# Covering a tryptophan, a glycine-rich strand and an asparagine loop

The surface covered here is a patchwork. An exposed tryptophan sits beside a lysine, a strand rich in glycine runs past them, and a polar loop carrying asparagines and an arginine closes one edge. The target is an RlpA-like double-psi beta-barrel domain-containing protein from unclassified Streptomyces, and the binder is a small helical protein of 86 residues.

Target sequence: MHHGKATFYTDAGTGACGKPLDAATQRIVAVAQKWWTTANPNRDPLCHTKVRVTYRGRSITVPVRDKCWGCAPNAIDLGAPAFAKLGNPAQGVLKGVKWKFVR

Starting binder sequence: DLRALVRRGRRDPAGSPEEIVRTLAPLSVEHLERLGRRLVERGLVNEPQAEDAVRHLQAVRAGRPVHIPHTIAEVAFNMLRALAEE

Predicted starting complex, target first:
């Protein structure tokens, strides 16, 4: 179980897993560079992994689809729709999020 | 001083993506494309990722605000490493 912050992003393009993504419309997550184990993330085991995120009694499970180059180790960056399931987008940052990798 | 920037990016990826982009953006499109092809040949990125990075760097050179998508920062760092090897 990890404790950190959650933010959101809205980028569209070719994500770290080598496939098209659109963070503005998809429930996905980018996790910090620390967690990735391959030089080319396209085939990283994380690309078949999900994150369960809990904030103030609300939980979602979203697939890992991107690498957050600038995130602190326990920070996560959620696609905007995923963030909105946990808290008000106007907050910009949810402090005290709990999360873990799941299948 | 490219090697110093590479070392900083390796040690603290969160702290330097803008500096990396500012260093690469002045390069010609031909040079950027050559670096991108090198990364694809090395199996570090795929062609769409390299193309996205070149497009982003050209936009920065043209004066667009710097927003660095997650995959651009890593591709740009690898392009910087390739440049430092020249």
């Amino acid at each position: 179980m990890h404790h950190g912050k959650a933010t959101f992003y809205t980028d569209a393009g070719t994500g770290a897993c080598g496939k098209p993504l659109d963070a503005a419309t998809q429930r996905i997550v980018a996790v910090a560079q620390k967690w990735w184990t391959t030089a080319n993330p396209n085939r990283d085991p994380l690309c078949h992994t999900k994150v369960r995120v809990t904030y103030r009694g609300r939980s979602i499970t979203v697939p890992v689809r991107d690498k957050c180059w600038g995130c602190a180790p326990n920070a996560i960056d959620l696609g905007a729709p995923a963030f909105a399931k946990l808290g008000n987008p106007a907050q910009g940052v949810l402090k005290g999020v709990k999360w873990k990798f799941v299948r | 001083d490219l090697r110093a920037l590479v070392r900083r990016g390796r040690r603290d990826p969160a702290g330097s993506p803008e500096e990396i982009v500012r260093t690469l953006a002045p390069l010609s499109v031909e040079h950027l494309e050559r670096l991108g092809r090198r990364l694809v040949e090395r199996g570090l990125v795929n062609e769409p990722q390299a193309e996205d990075a070149v497009r982003h760097l050209q936009a920065v050179r043209a004066g667009r605000p710097v927003h660095i998508p997650h995959t651009i920062a890593e591709v740009a760092f690898n392009m910087l490493r390739a440049l430092a090897e020249e």

Every structure and every effect on binding described here is a model's reasonable estimate; none has been measured.

In the starting model, the binder's helix 5 crosses the target's Trp69 and Lys67. Its helix 4 lies over Thr14 and Gly15, and the loop before helix 4 reaches the target's Asn40 and Asn42. Each design below alters the incumbent, the best design so far.

## Helix 5 and the glycine-rich strand

What happens if a polar residue on helix 5 turns greasy? The change is p.Asn78Leu, at a binder position with no steady contact to the target. The design is predicted to be neutral, so the starting design remains the incumbent. Leu78 finds no steady contact either, which fits the flat result, although a few contacts shift elsewhere in the model.

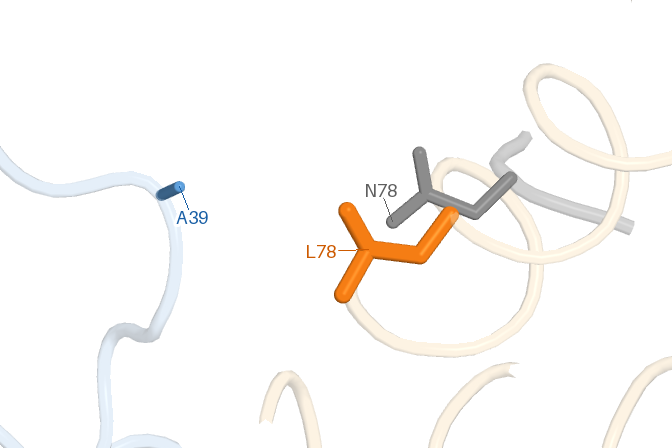
Close-up of p.Asn78Leu, old side chain in gray and new one in orange, with the target's Ala39 in blue. These views use one predicted model apiece and draw its polar contacts as dashes; the discussion ignores those that don't recur across predictions.

Does helix 4 need a polar side chain over the strand? In p.Gln49Leu, the binder's Gln49 starts out against Thr14, with side-chain hydrogen bonds to the backbone of Gly15 and to Asn42. The design is predicted to bind far worse and is dropped. The model does not settle on a placement, so no new contacts can be read. Leucine is similar in size but cannot hydrogen-bond through its side chain, a likely reason for the loss.

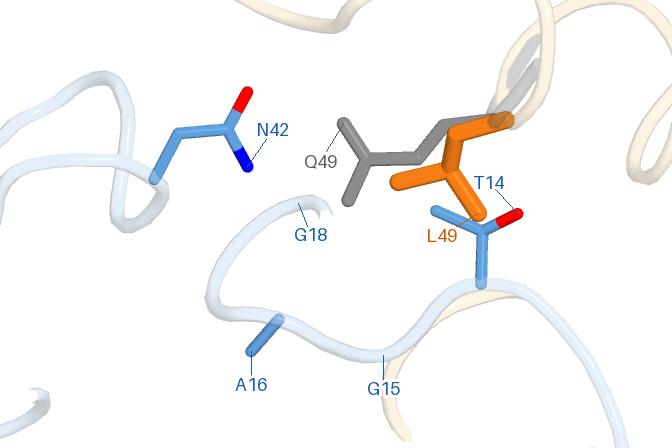
Close-up of p.Gln49Leu, the variant laid onto the earlier design's pose, with the target's Thr14, Gly15, Ala16, Gly18 and Asn42.

Would a charged side chain of nearly the same shape serve there? The change p.Gln49Glu puts the same contacts with Thr14, Gly15 and Asn42 at stake. It is a far poorer predicted binder, and the incumbent stands. Again the model offers no trustworthy pose. Since size barely changes, the added negative charge is the natural suspect.

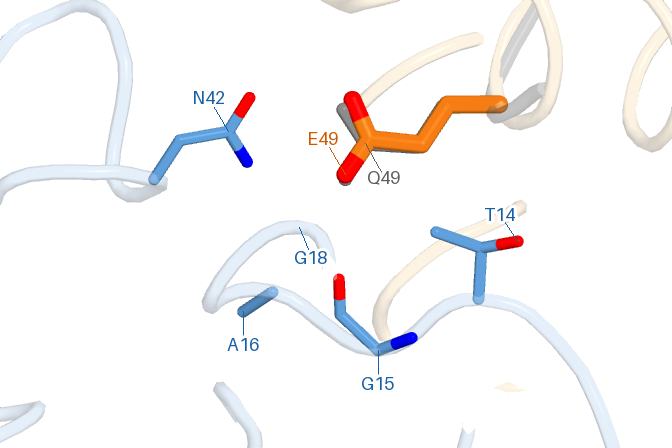
Close-up of p.Gln49Glu, the variant laid onto the earlier design's pose, with the target's Thr14, Gly15, Ala16, Gly18 and Asn42.

## Beside Lys67 and the asparagine loop

How much does a salt bridge to the target's lysine matter? The change p.Glu74Gln, on helix 5, removes the charge of a residue that lies against Lys67 and Trp69 and pairs with Lys67. The outcome is about even, and the incumbent is kept. Gln74 still touches Lys67 and Trp69 and adds Pro41, which may offset the lost charge pairing.

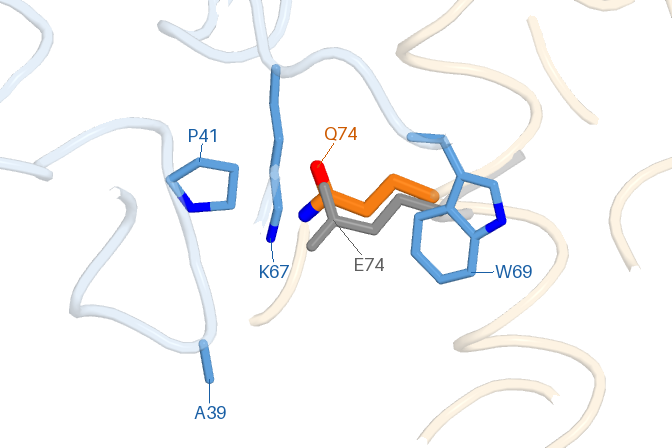
Close-up of p.Glu74Gln, with the target's Ala39, Pro41, Lys67 and Trp69.

Can the loop before helix 4 trade a greasy side chain for a small polar one? In p.Leu44Thr, the binder's Leu44 only grazes the target's Ala39, Asn40 and Pro41. The change is expected neither to help nor to hurt, and it is not carried forward. Thr44 grazes the same three residues, so a position this lightly engaged probably has little influence.

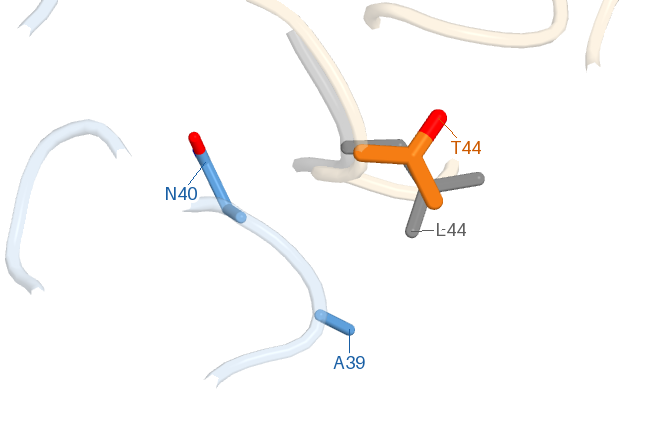
Close-up of p.Leu44Thr, with the target's Ala39 and Asn40.

Could a large aromatic side chain replace Gln49? The change p.Gln49Tyr again tests the residue that meets Thr14 and hydrogen-bonds to Asn42 and the backbone of Gly15. It is predicted to be strongly deleterious, leaving the incumbent in place. The new arrangement cannot be read with confidence. Tyrosine has a polar group but is much bulkier, so it may simply not fit.

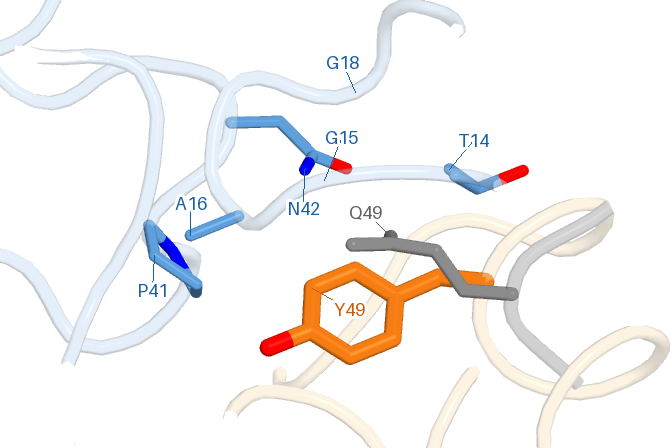
Close-up of p.Gln49Tyr, with the target's Thr14, Gly15, Ala16, Gly18, Pro41 and Asn42.

And a large aromatic at position 74? The change p.Glu74Trp gives up the salt bridge with Lys67 on a residue that also lies against Trp69. This design is predicted to bind far better and becomes the incumbent, so Trp74 is carried forward. Trp74 touches Ala16, Pro41, Lys67 and Trp69, while the binder's His70 gains contact with Ala30. A broad aromatic surface probably suits this mix of nonpolar and aromatic neighbors better than a charge does.

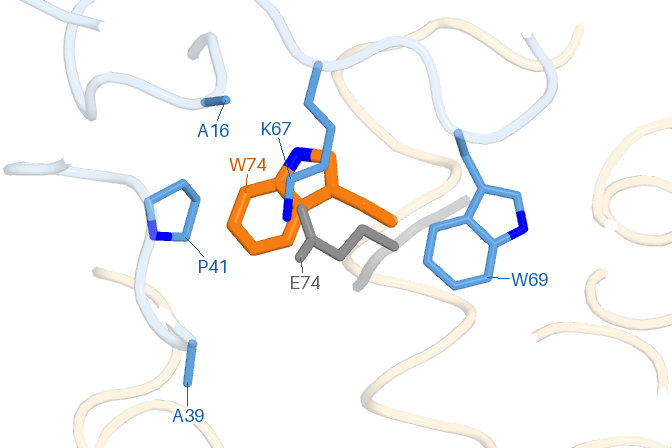
Close-up of p.Glu74Trp, with the target's Ala16, Ala39, Pro41, Lys67 and Trp69.

## Around the target's tryptophan

Is there room for a larger polar residue in the binder's first loop? In p.Ala14Asn, Ala14 makes only light contact with Gly70. The design is inferior by the score, and the incumbent holds. Asn14 lightly touches Gly70, Cys71 and Ala72, while the binder's Pro13 loses its contact with Trp69 and Ile20 gains one. The larger polar side chain may disturb the packing nearby.

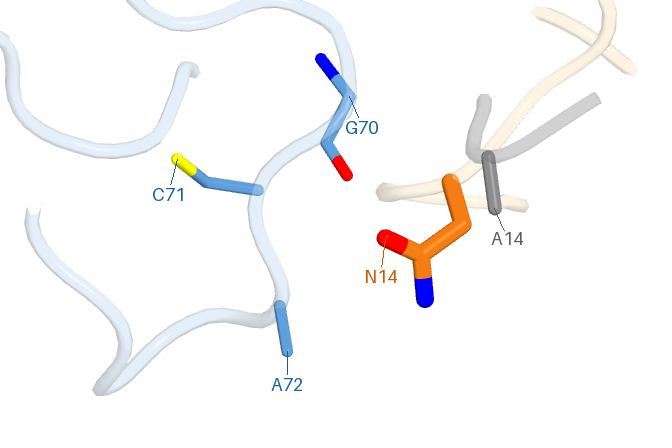
Close-up of p.Ala14Asn, with the target's Gly70, Cys71 and Ala72.

Must the residue facing Trp69 be aromatic, or will any greasy side chain do? The change p.Phe77Leu alters a helix 5 residue that rests against Trp69. It is expected to hurt badly and is set aside. Leu77 still reaches Trp69, and Ile20 joins it, so contact alone does not explain the drop. The loss of an aromatic ring beside the tryptophan is a plausible reason.

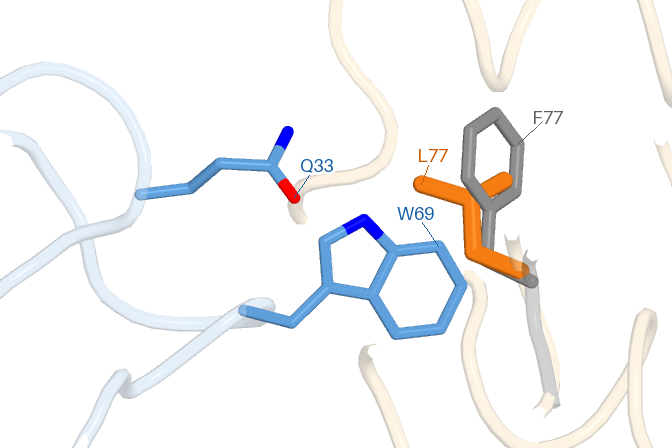
Close-up of p.Phe77Leu, with the target's Gln33 and Trp69.

What if position 49 has no side chain at all? The change p.Gln49Gly strips away the contact with Thr14 and the hydrogen bonds to Asn42 and the backbone of Gly15. The result is a far poorer predicted binder, and the incumbent stays. No dependable pose emerges. Glycine has nothing with which to replace those side-chain interactions, and it also tends to loosen a helix.

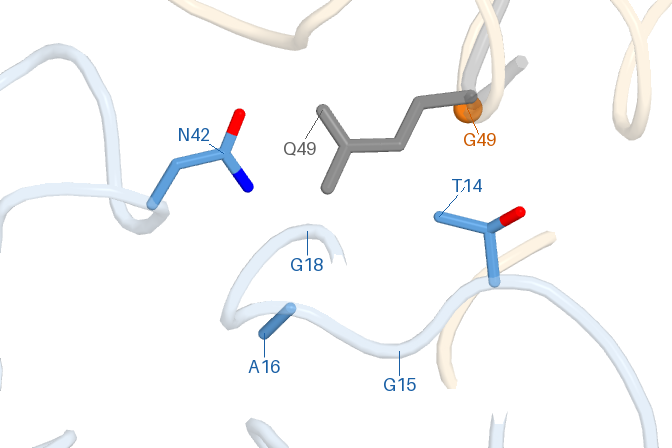
Close-up of p.Gln49Gly, with the target's Thr14, Gly15, Ala16, Gly18 and Asn42.

## Over Gly13 and Thr14

Would a bulkier, fully nonpolar residue pack better against the strand? In p.Thr71Ile, the helix 5 threonine touches Gly13 and Thr14 in the incumbent. The change is predicted to be deleterious by a large margin and goes no further. Ile71 sits against Gly15 and Ala16 instead, while His70 loses Ala30 and Trp74 loses Ala16. The extra bulk probably pushes neighboring side chains out of place.

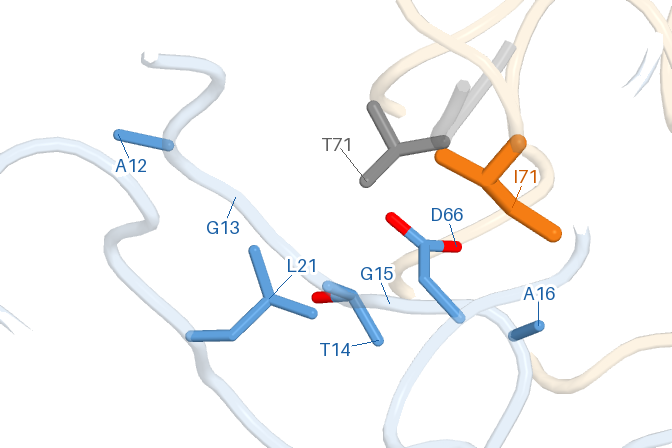
Close-up of p.Thr71Ile, with the target's Ala12, Gly13, Thr14, Gly15, Ala16, Leu21 and Asp66.

Does helix 4 need a full negative charge here? The change p.Asp52Asn replaces a residue whose side chain hydrogen-bonds to Thr14, at both its side chain and its backbone. The design is predicted to bind far worse, and the incumbent remains. Asn52 keeps only glancing contact with Gly13 and Thr14. Asparagine is close in size, so the missing charge likely weakens the hydrogen bonding.

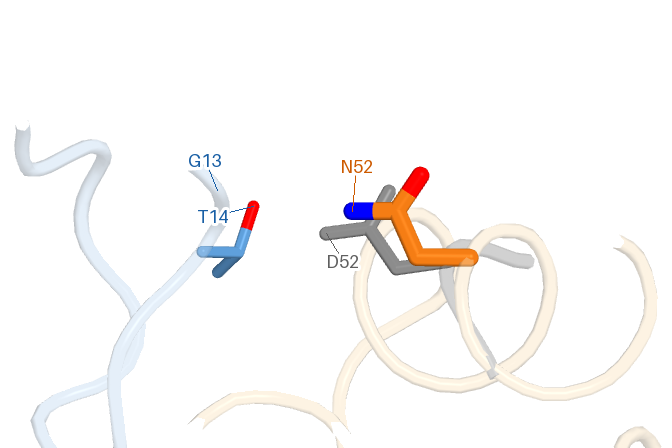
Close-up of p.Asp52Asn, with the target's Gly13 and Thr14.

Can a small residue against Trp69 carry a hydroxyl? The change p.Ala73Ser adds one to a helix 5 alanine that contacts the tryptophan. It is a poorer predicted binder, so Ala73 is retained. Ser73 still meets Trp69, with Ile20 now beside it, and His67 gains contact with Asp11. The added polarity against an aromatic ring is a possible cost.

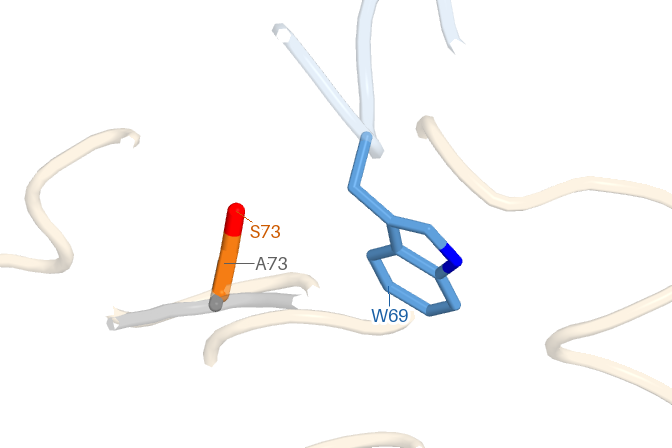
Close-up of p.Ala73Ser, with the target's Trp69.

Might a shorter acid work at position 49? In p.Gln49Asp, the contact with Thr14 and the hydrogen bonds to Asn42 and the backbone of Gly15 are once more at risk. The design is far inferior by the score and is discarded. Its pose is too uncertain to interpret. Aspartate is both shorter than glutamine and charged, and either difference could be to blame.

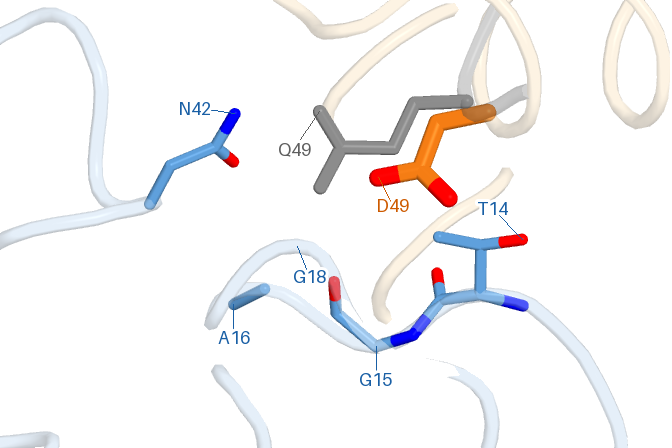
Close-up of p.Gln49Asp, the variant laid onto the earlier design's pose, with the target's Thr14, Gly15, Ala16, Gly18 and Asn42.

## The loop from Asn40 to Arg43

Can a binder glycine do more if it gains an acidic side chain? The change p.Gly43Asp falls in the loop before helix 4, where Gly43 makes a backbone hydrogen bond to Asn40. It is predicted to be beneficial, and Asp43 joins Trp74 in the new incumbent. The backbone bond stays, and the side chain adds a hydrogen bond to Asn40 and a salt bridge with the target's Arg43. Opposite charges offer a simple explanation.

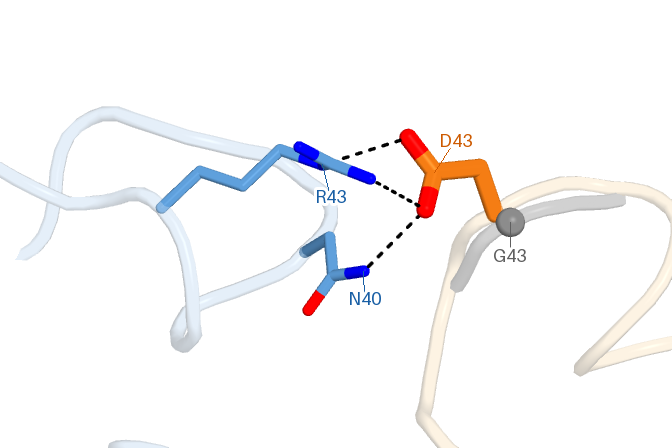
Close-up of p.Gly43Asp, with the target's Asn40 and Arg43.

With that loop altered, does Phe77 still matter? The change p.Phe77Leu returns on the new incumbent, where the phenylalanine again lies against Trp69. It is once more expected to do serious harm, and Phe77 stays. Leu77 keeps touching Trp69, but Trp74 loses its contact there. As before, leucine seems a weak stand-in for an aromatic ring.

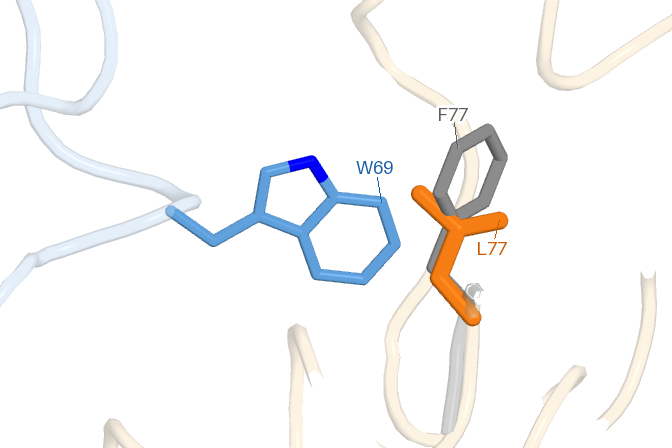
Close-up of p.Phe77Leu in the design carrying Asp43, with the target's Trp69.

Is it the acid at position 43 that counts, or would any side chain do? The change p.Asp43Leu puts at stake the salt bridge with Arg43 and the hydrogen bonds to Asn40. The design is predicted to bind far worse, so Asp43 is kept. Only the backbone hydrogen bond to Asn40 survives. A nonpolar side chain cannot pair with the arginine and probably sits poorly in such polar surroundings.

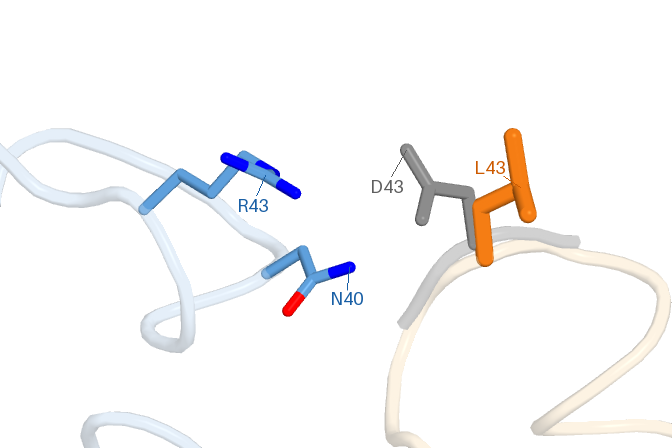
Close-up of p.Asp43Leu, with the target's Asn40 and Arg43.

What does a larger aromatic do two residues along? In p.Val45Phe, the binder's Val45 only brushes the target's Asn40 and Asn42. The design is a better predicted binder and becomes the incumbent. Phe45 brushes the same two residues, so the listed contacts do not explain the gain.

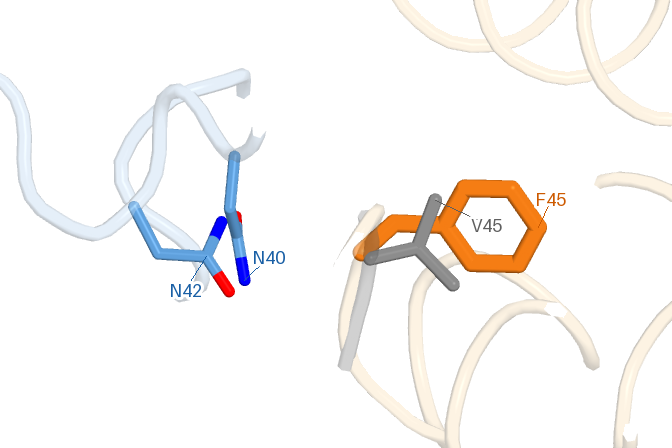
Close-up of p.Val45Phe, with the target's Asn40 and Asn42.

That last incumbent is the best design overall. It combines p.Glu74Trp, p.Gly43Asp and p.Val45Phe, and is predicted to bind far better than the starting design.

Final binder sequence: DLRALVRRGRRDPAGSPEEIVRTLAPLSVEHLERLGRRLVERDLFNEPQAEDAVRHLQAVRAGRPVHIPHTIAWVAFNMLRALAEE

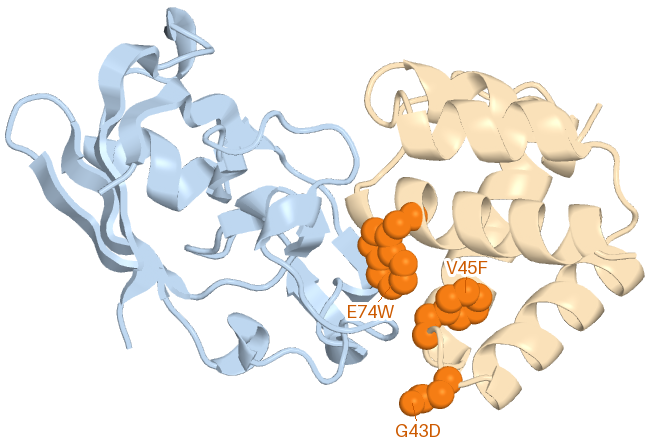
The whole final complex, target in pale blue and binder in pale orange, with the side chains that differ from the start as orange spheres.

## What this target wants from a binder

Around Trp69, the predictions favor aromatic side chains at binder positions 74 and 77. Tryptophan at 74 far outdoes glutamate, while glutamine only matches it. Leucine at 77 fails in two backgrounds despite touching Trp69. Alanine is favored over serine at 73 and over asparagine at 14, so small, nonpolar residues look safest there.

Over Thr14 and Gly15, the predictions favor keeping Gln49. Leucine, glutamate, tyrosine, glycine and aspartate all fare far worse, which suggests that size, polarity and neutrality matter together. Asp52 should keep its charge, and Thr71 is better left small and polar than swapped for isoleucine.

Facing Asn40 and Arg43, an acid at position 43 is favored over glycine, and leucine is to be avoided. Phenylalanine at 45 is favored over valine, for reasons the contacts leave open. Positions 44 and 78 appear tolerant of the single change tried at each. His70, Asn46 and His67 also make polar contacts in the final model, but no change tests them, so their importance remains an inference.